Residue replacements in a minibinder against a Planctomycetia 1,4-dihydroxy-2-naphthoyl-CoA hydrolase

Target hydrolase: MNKPDVFSVQRRVEFCETDAAGIVHFAAFFPWMESAEHALLRSLGISVLPRHRDDTKPLTWPRVSAQCDYLSAARFEDELTVDVSVRNIGRSSVTYRFTFRCGDRMLARGQVVSVCCELADHGKLTKAPIPDSIRDALSRFLDAPESPQDSPDQPSV

Starting binder, 64 residues: NEDEKPLFTVEYTIVYQEGGPLPSEPKITFAEQLTNKLEPVTEEEIDERLKKYNEYIEKQKKQQ

This is the structural model for those sequences.
């Protein structure tokens, strides 16, 4: 328990996520980032599956960008730690940062931009401002200075 | 460690909903061209991507 400004999840690499040599395909990291983002939102009481359980049309969080840098391989049966933090919170958008570690070794770094939208009955997405309660909850995980000049991942020495 | 250059980067730029499949055409950029930083997405890029998505949805609606 414990972690005040970084959210972490554990996962084990499954066979279906690997190639014939037992090495994880790069594409597996994207559903992993999605799953980790969902886990963070769920821990904050923020709905990630709108409308499947009631008549209300809550906010939805489509992704408009997903990026991942790959540093070293992950293998079948590896136990990964996925750390989630927030790089930036805009008026309607949140930029999430992910790190994937096996023990102390960093395997990959990821970034996802999700946008707060209302979902219309026909599937149309309209940007909506992030509600204050959600903004406040996500701000607890903000791992960047307030100044735009600072790097969010590794500030200059 | 965190200062280490990545071997390559994969990027998806198409709007998608949670639980859906990833887009089929990622951009892959290999080492030596990378700056070790993932670049932020501008508000203008966000708006453009949402607009393209909504245009696609409108076309699907008219096929009914």
């Amino acid at each position: 328990m414990n972690k005040p400004d970084v959210f972490s999840v554990q996962r084990r690499v499954e066979f279906c996520e690997t190639d014939a040599a037992g090495i994880v395909h790069f594409a597996a990291f994207f559903p992993w980032m999605e799953s980790a983002e969902h886990a963070l939102l769920r821990s904050l009481g923020i709905s990630v599956l709108p409308r499947h359980r009631d008549d209300t049309k809550p906010l939805t969080w489509p992704r408009v960008s997903a990026q991942c840098d790959y540093l070293s391989a992950a293998r079948f049966e590896d136990e990964l730690t996925v750390d989630v933090s927030v790089r930036n919170i805009g008026r309607s958008s949140v930029t999430y940062r992910f790190t994937f570690r096996c023990g102390d070794r960093m395997l990959a770094r990821g970034q996802v931009v999700s946008v707060c939208c209302e979902l219309a009955d026909h599937g149309k997405l309209t940007k909506a401002p992030i509600p204050d309660s959600i903004r406040d909850a996500l701000s607890r995980f903000l791992d960047a200075p307030e100044s735009p000049q600072d790097s969010p991942d590794q500030p200059s020495v | 460690n965190e200062d280490e250059k990545p071997l390559f980067t994969v990027e998806y730029t198409i709007v998608y909903q949670e639980g859906g499949p990833l887009p089929s055409e990622p951009k892959i950029t290999f080492a030596e061209q990378l700056t070790n930083k993932l670049e932020p997405v501008t508000e203008e890029e966000i708006d453009e991507r949402l607009k393209k998505y909504n245009e696609y949805i409108e076309k699907q609606k008219k096929q009914q």

The site runs along a target strand, Val64 to Leu71, with which the binder's first strand pairs through backbone hydrogen bonds. Target helices present Phe26, Phe30, Glu34 and His38 to this binder strand and the loop after it. A later binder loop meets target Arg87 and Gln111, and the binder helix covers target Val115, Leu125 and Lys127.

All structures and binding effects described here are computed predictions and, however plausible, have not been measured. Each trial modifies the template, the best design up to that point, and is compared with it. Residues belong to the binder unless assigned to the target.

Trial 1 tests Phe8→Met + Leu38→Pro + Asn54→Lys. Phe8 lies against target Phe26 and Tyr70, Leu38 against target Gln67, Asp69, Gly110 and Gln111, and Asn54 hydrogen-bonds to the backbone of target Leu125. The variant shows a large loss of predicted affinity. It cannot be placed reliably on the target, and with the strand, a loop and the helix all altered, the cause is unresolved.

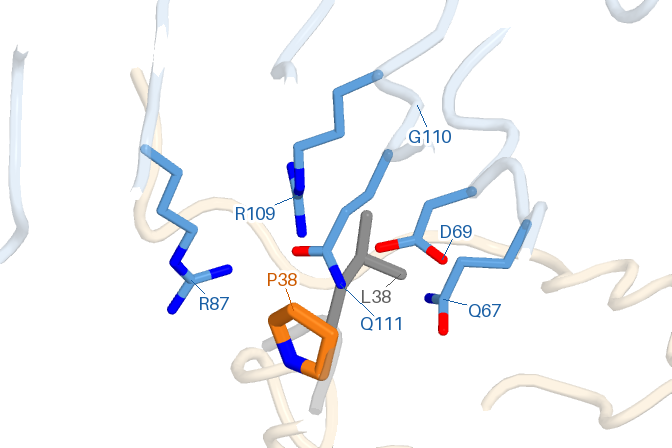
Leu38→Pro near target Gln67, Asp69 and Arg87, with the old side chain gray, the new one orange and target residues blue. Throughout, dashed lines are the polar contacts of just the one model drawn; a bond that most other predictions lack is treated as absent in the text.

Trial 2 tests Glu43→Ser + Ile46→Leu in the helix. Glu43 forms a salt bridge with target Lys127, and Ile46 touches target Val115. Of the two designs, the template is predicted to bind far better. The variant's position is uncertain. Serine cannot keep the charge pair and leucine branches differently from isoleucine, so either could contribute.

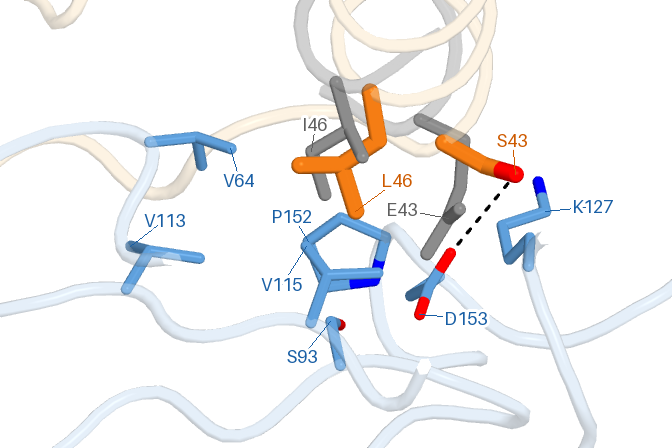
Glu43→Ser + Ile46→Leu near target Val64, Val115 and Lys127.

Trial 3 tests Leu22→Arg + Leu38→Phe, both in loops. Leu22 rests on target Phe30, and Leu38 on the surface around target Gln67. Modelled engagement with the target likely fades. No dependable complex emerges, although a charge beside Phe30 of the target or a bulky ring at position 38 might fit poorly.

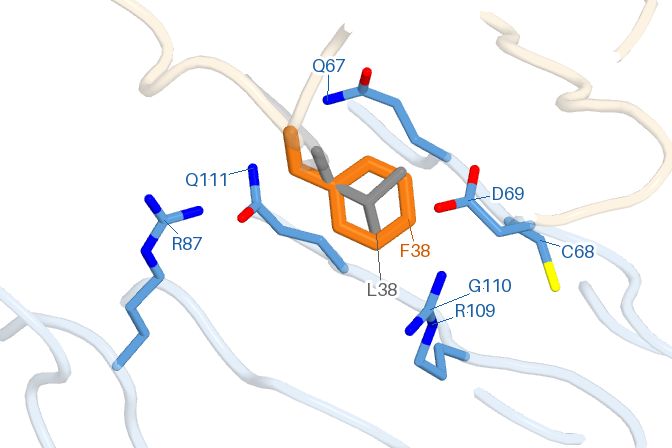
Leu38→Phe near target Gln67, Asp69 and Gln111.

Trial 4 tests Glu18→Asp + Leu50→Phe + Ile57→Trp. Loop residue Glu18 contacts target His38 and Trp61. In the helix, Leu50 sits among target Val64, Cys117, Leu125 and Lys127, while Ile57 only grazes the target. The replacements make predicted binding weaker. The new contacts cannot be assigned, but crowding at position 50 is one possible cause.

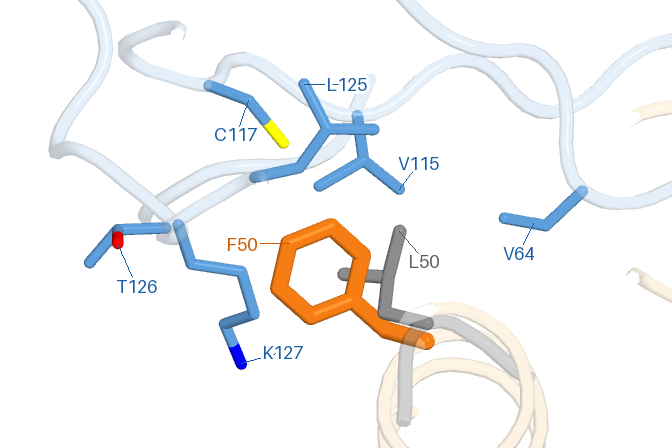
Leu50→Phe near target Val64, Cys117 and Leu125.

Trial 5 tests Glu39→Asp + Leu50→Phe + Asn54→Ile. The loop backbone at Glu39 hydrogen-bonds to target Gln67 and Gln111, and Leu50 and Asn54 both meet target Leu125. Predicted affinity falls, and the binding geometry is again uncertain. Both Phe50 variants have lost ground, though neither isolates that replacement, and isoleucine also lacks the hydrogen-bonding amide of Asn54.

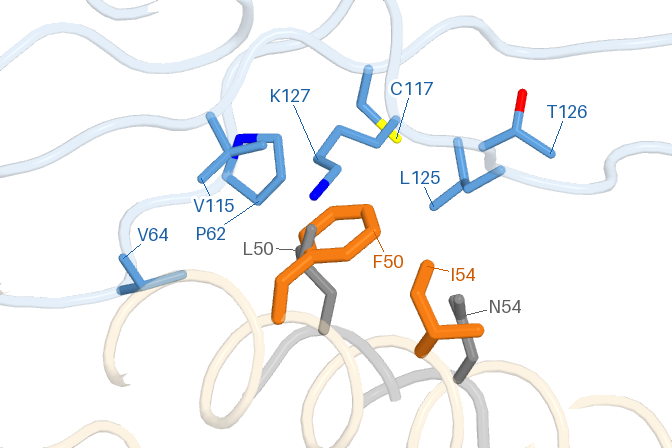
Leu50→Phe + Asn54→Ile near target Cys117, Leu125 and Lys127.

Trial 6 tests Thr9→Arg in the first strand, where threonine hydrogen-bonds to target Asp69. The variant is by far the better predicted binder and becomes the template. Arg9 lies along target Asp69 and forms a salt bridge with it, probably reinforcing the strand pairing with charge attraction. Hydrogen bonds also appear from Glu18 to target His38 and from the Asn36 backbone to target Arg109.

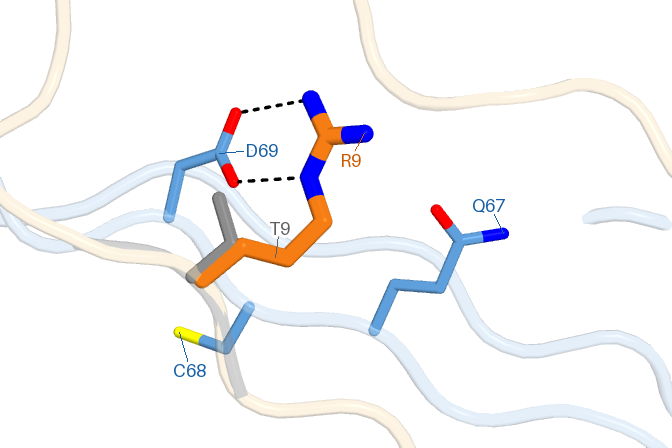
Thr9→Arg near target Gln67, Cys68 and Asp69.

Trial 7 tests Arg9→Thr + Val15→Ile. Arg9 pairs with target Asp69, and loop residue Val15 touches target Val64. Computed engagement likely fades sharply. Thr9 returns to a simple hydrogen bond, and Ile15 only skims target Pro62 and Arg63. Undoing the salt bridge could account for the loss, so the effect of isoleucine is unclear.

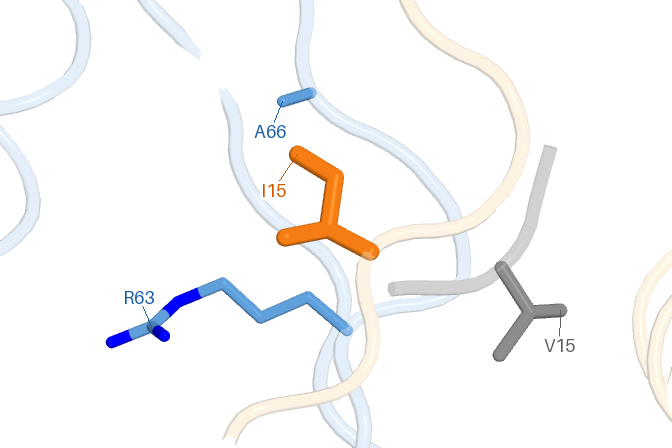
Val15→Ile near target Arg63 and Ala66, with the old binder laid onto the new pose.

Trial 8 tests Glu11→Asp + Tyr16→Phe. Strand residue Glu11 contacts target Gln67, while loop residue Tyr16 leans on target Arg63 and pairs with its backbone. The replacements make predicted binding weaker. Asp11 gains a hydrogen bond to target Gln67, but the Glu39 backbone loses its own. Phe16 keeps the old contacts and adds target Ala66. These exchanges do not clearly explain the result.

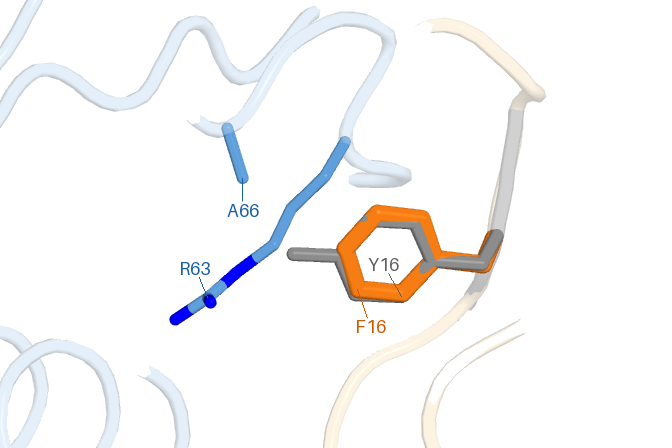
Tyr16→Phe near target Arg63 and Ala66.

Trial 9 tests Leu22→Tyr + Val41→Phe, at loop positions touching target Phe30 and Val113, respectively. The result is a loss of predicted affinity. Both rings keep those partners, and Phe41 also reaches target Ser65. However, Tyr16 no longer rests on target Arg63, and Glu18 loses its hydrogen bond to target His38, suggesting that added bulk disturbs the loop after the first strand.

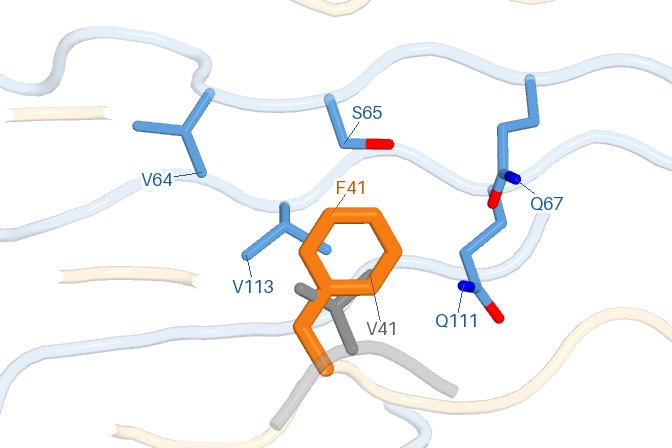
Val41→Phe near target Ser65 and Val113.

Trial 10 tests Glu39→Ala, where the backbone bonds to target Gln67 and Gln111. Neither design is clearly the better predicted binder, and the template stays. Ala39 keeps only the bond to target Gln111. The glutamate side chain appears dispensable, as might be expected at a position that interacts through its backbone.

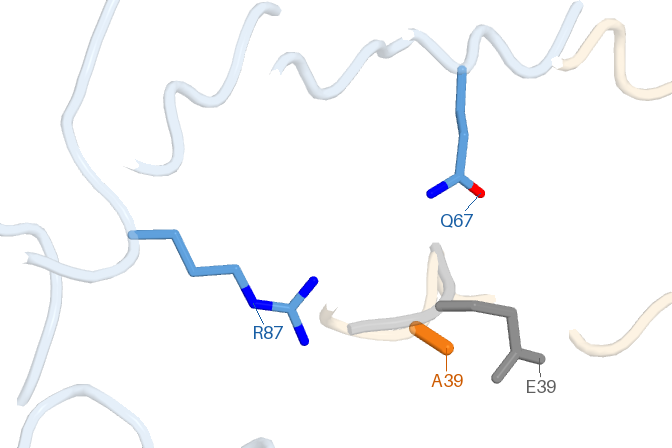
Glu39→Ala near target Gln67 and Arg87.

Trial 11 tests Ile46→Ser. In the current template, this helix residue sits against target Val64 and Val113. Modelled engagement likely drops steeply. Ser46 hardly reaches target Val64 and Val115, and residues 16 to 18 lose contacts with target Thr60 and Arg63. A small polar side chain probably cannot anchor the helix on this valine-rich surface.

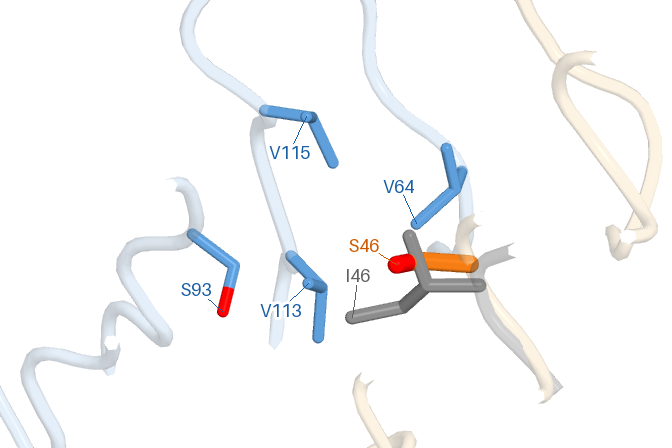
Ile46→Ser near target Val64, Val113 and Val115.

Trial 12 tests Glu39→Gln + Glu45→Gln + Lys61→Arg. Glu39 bonds through its backbone to target Gln67 and Gln111. In the helix, Glu45 has no persistent target partner and Lys61 touches target His122. The replacements make predicted binding stronger, and all three enter the template. Gln39 keeps only the bond to target Gln111, Gln45 remains free of the target, and Arg61 still meets target His122. The contacts do not explain the gain, though reduced negative charge may help.

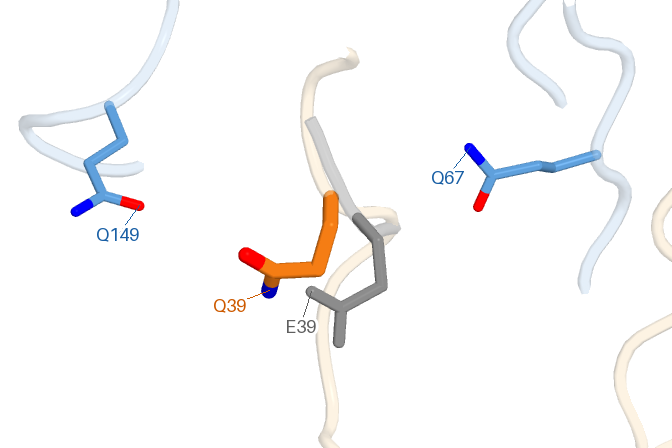
Glu39→Gln near target Gln67 and Gln149.

Trial 13 tests Tyr12→Leu + Glu18→Val. Strand residue Tyr12 lies against target Phe30. Glu18 hydrogen-bonds to target His38 and forms a salt bridge with target Arg63, but sits near the like charge of target Glu37. Predicted affinity suffers a large loss. Leu12 still touches target Phe30, Val18 meets target Leu49 instead, and Gln17 and Gly19 lose hydrogen bonds to the target. Either the missing ring or a shifted loop could be responsible.

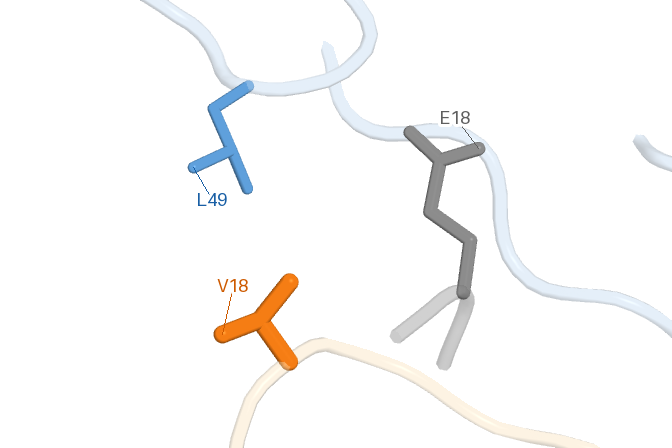
Glu18→Val near target Leu49, with the old binder laid onto the new pose.

Trial 14 tests Leu38→Lys + Gln39→Leu. Leu38 covers target Gln67, Asp69, Gly110 and Gln111, and the Gln39 backbone bonds to the last of these. The template is much the better predicted binder. Lys38 retains only a backbone bond to target Arg87, while Leu39 moves against target Arg87, Asn88 and Pro148. The loop seems to rearrange, perhaps because it loses its nonpolar anchor at position 38.

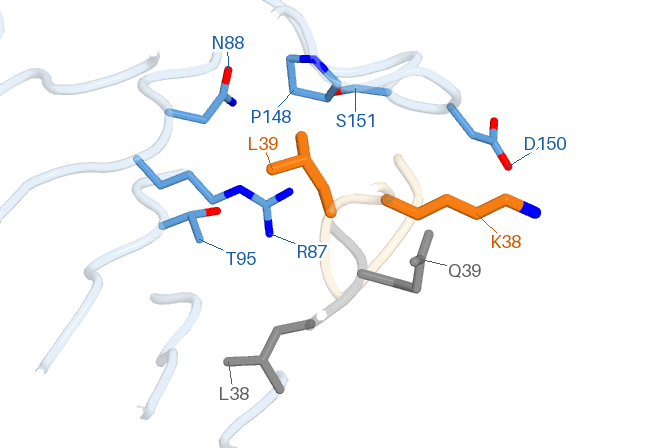
Leu38→Lys + Gln39→Leu near target Arg87, Asn88 and Pro148, with the old binder laid onto the new pose.

Trial 15 tests Phe8→Glu + Tyr12→Val. Phe8 contacts target Phe26 and Tyr70, and Tyr12 contacts target Phe30. Computed engagement likely weakens greatly. Both positions keep their backbone pairing and Val12 still reaches target Phe30, but Glu8 loses target Phe26. A carboxylate and a short branched side chain probably cover this aromatic patch less well than two rings.

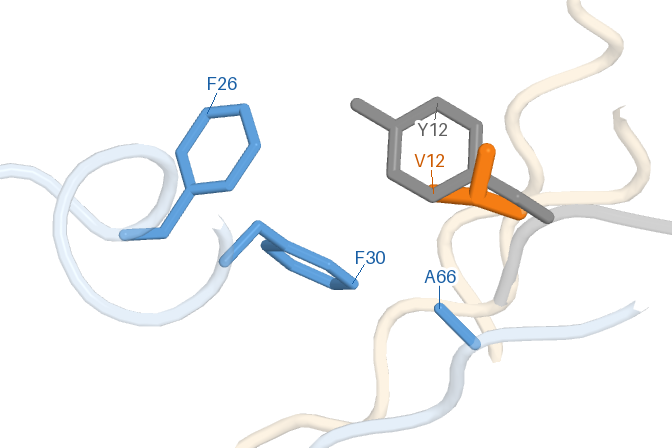
Tyr12→Val near target Phe26, Phe30 and Ala66.

Trial 16 tests Tyr12→Met + Pro40→Asp. Tyr12 rests on target Phe30, and loop residue Pro40 on target Arg87. The replacements make predicted binding much weaker. Met12 keeps the same partners and Asp40 forms a salt bridge with target Arg87, but Leu38 loses its backbone bond to that arginine and Glu18 its bridge to target Arg63. The new charge pair apparently cannot offset the lost ring or the disturbed loops.

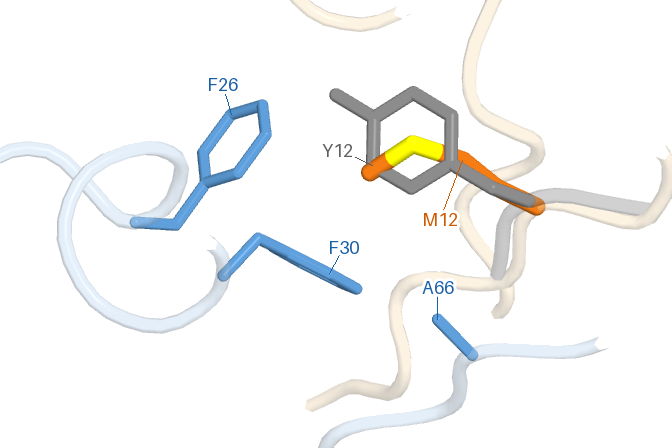
Tyr12→Met near target Phe26, Phe30 and Ala66.

Trial 17 tests Glu18→Pro + Pro40→Gly. Glu18 interacts with target His38 and Arg63 close to target Glu37, and Pro40 touches target Arg87. The variant gains predicted affinity and becomes the template. Pro18 settles against target Glu34 and Trp61, while Gly40 only brushes target Gln111. Proline may stiffen the loop and relieve charge repulsion. Val18 also removed the charge, in a variant that fared badly, but that variant lacked Tyr12. Neither Pro18 nor Gly40 is tested alone.

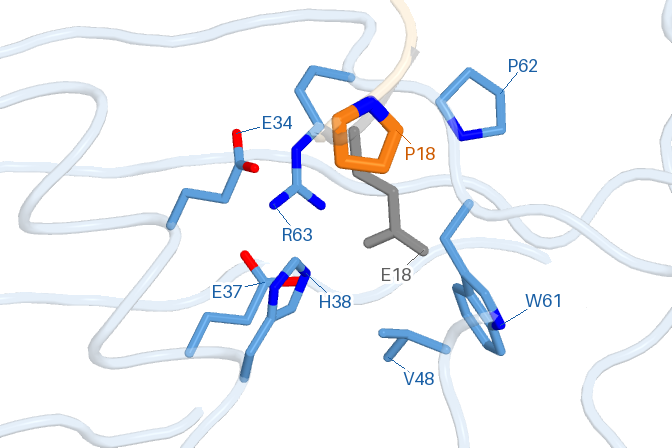
Glu18→Pro near target Glu34, Glu37 and Trp61.

The best design overall carries Thr9→Arg + Glu18→Pro + Glu39→Gln + Pro40→Gly + Glu45→Gln + Lys61→Arg. Its interface is modelled with confidence, and it is predicted to bind far better than the starting design.

Final binder: NEDEKPLFRVEYTIVYQPGGPLPSEPKITFAEQLTNKLQGVTEEQIDERLKKYNEYIEKQRKQQ

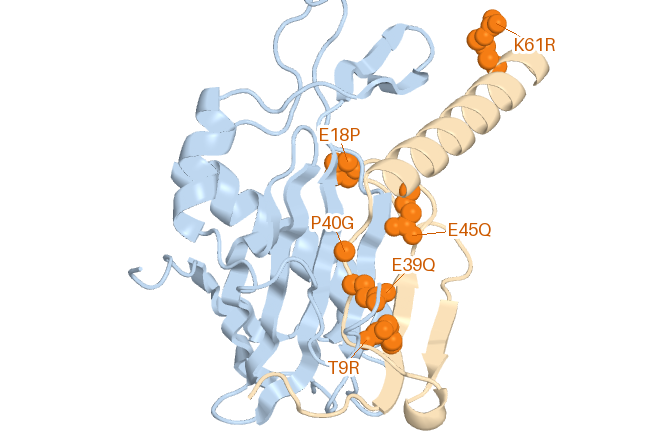
The final complex, with the target pale blue, the binder pale orange and side chains that differ from the start as orange spheres.

Against this target, the predictions favor a paired strand that sets Phe8, Val10 and Tyr12 against the aromatic patch of target Phe26, Phe30 and Tyr70. They also favor Arg9 opposite target Asp69, the only gain traced to a single replacement. The helix needs nonpolar bulk at position 46, and the best design keeps Leu50 nearby and the acidic Glu43 and Asp47 facing target Lys127. In the loops, the preferred designs retain aliphatic Leu22, Leu38 and Val41. Position 39 tolerates alanine or glutamine, and Pro18 and Gly40 are favored as a pair.

The predictions argue most directly against a small polar residue at position 46. With less certainty, because the replacements come in combinations, they also disfavor removing the rings at 8 and 12, introducing rings at 22, 38, 41 or 50, and placing positive charge at 22 or 38.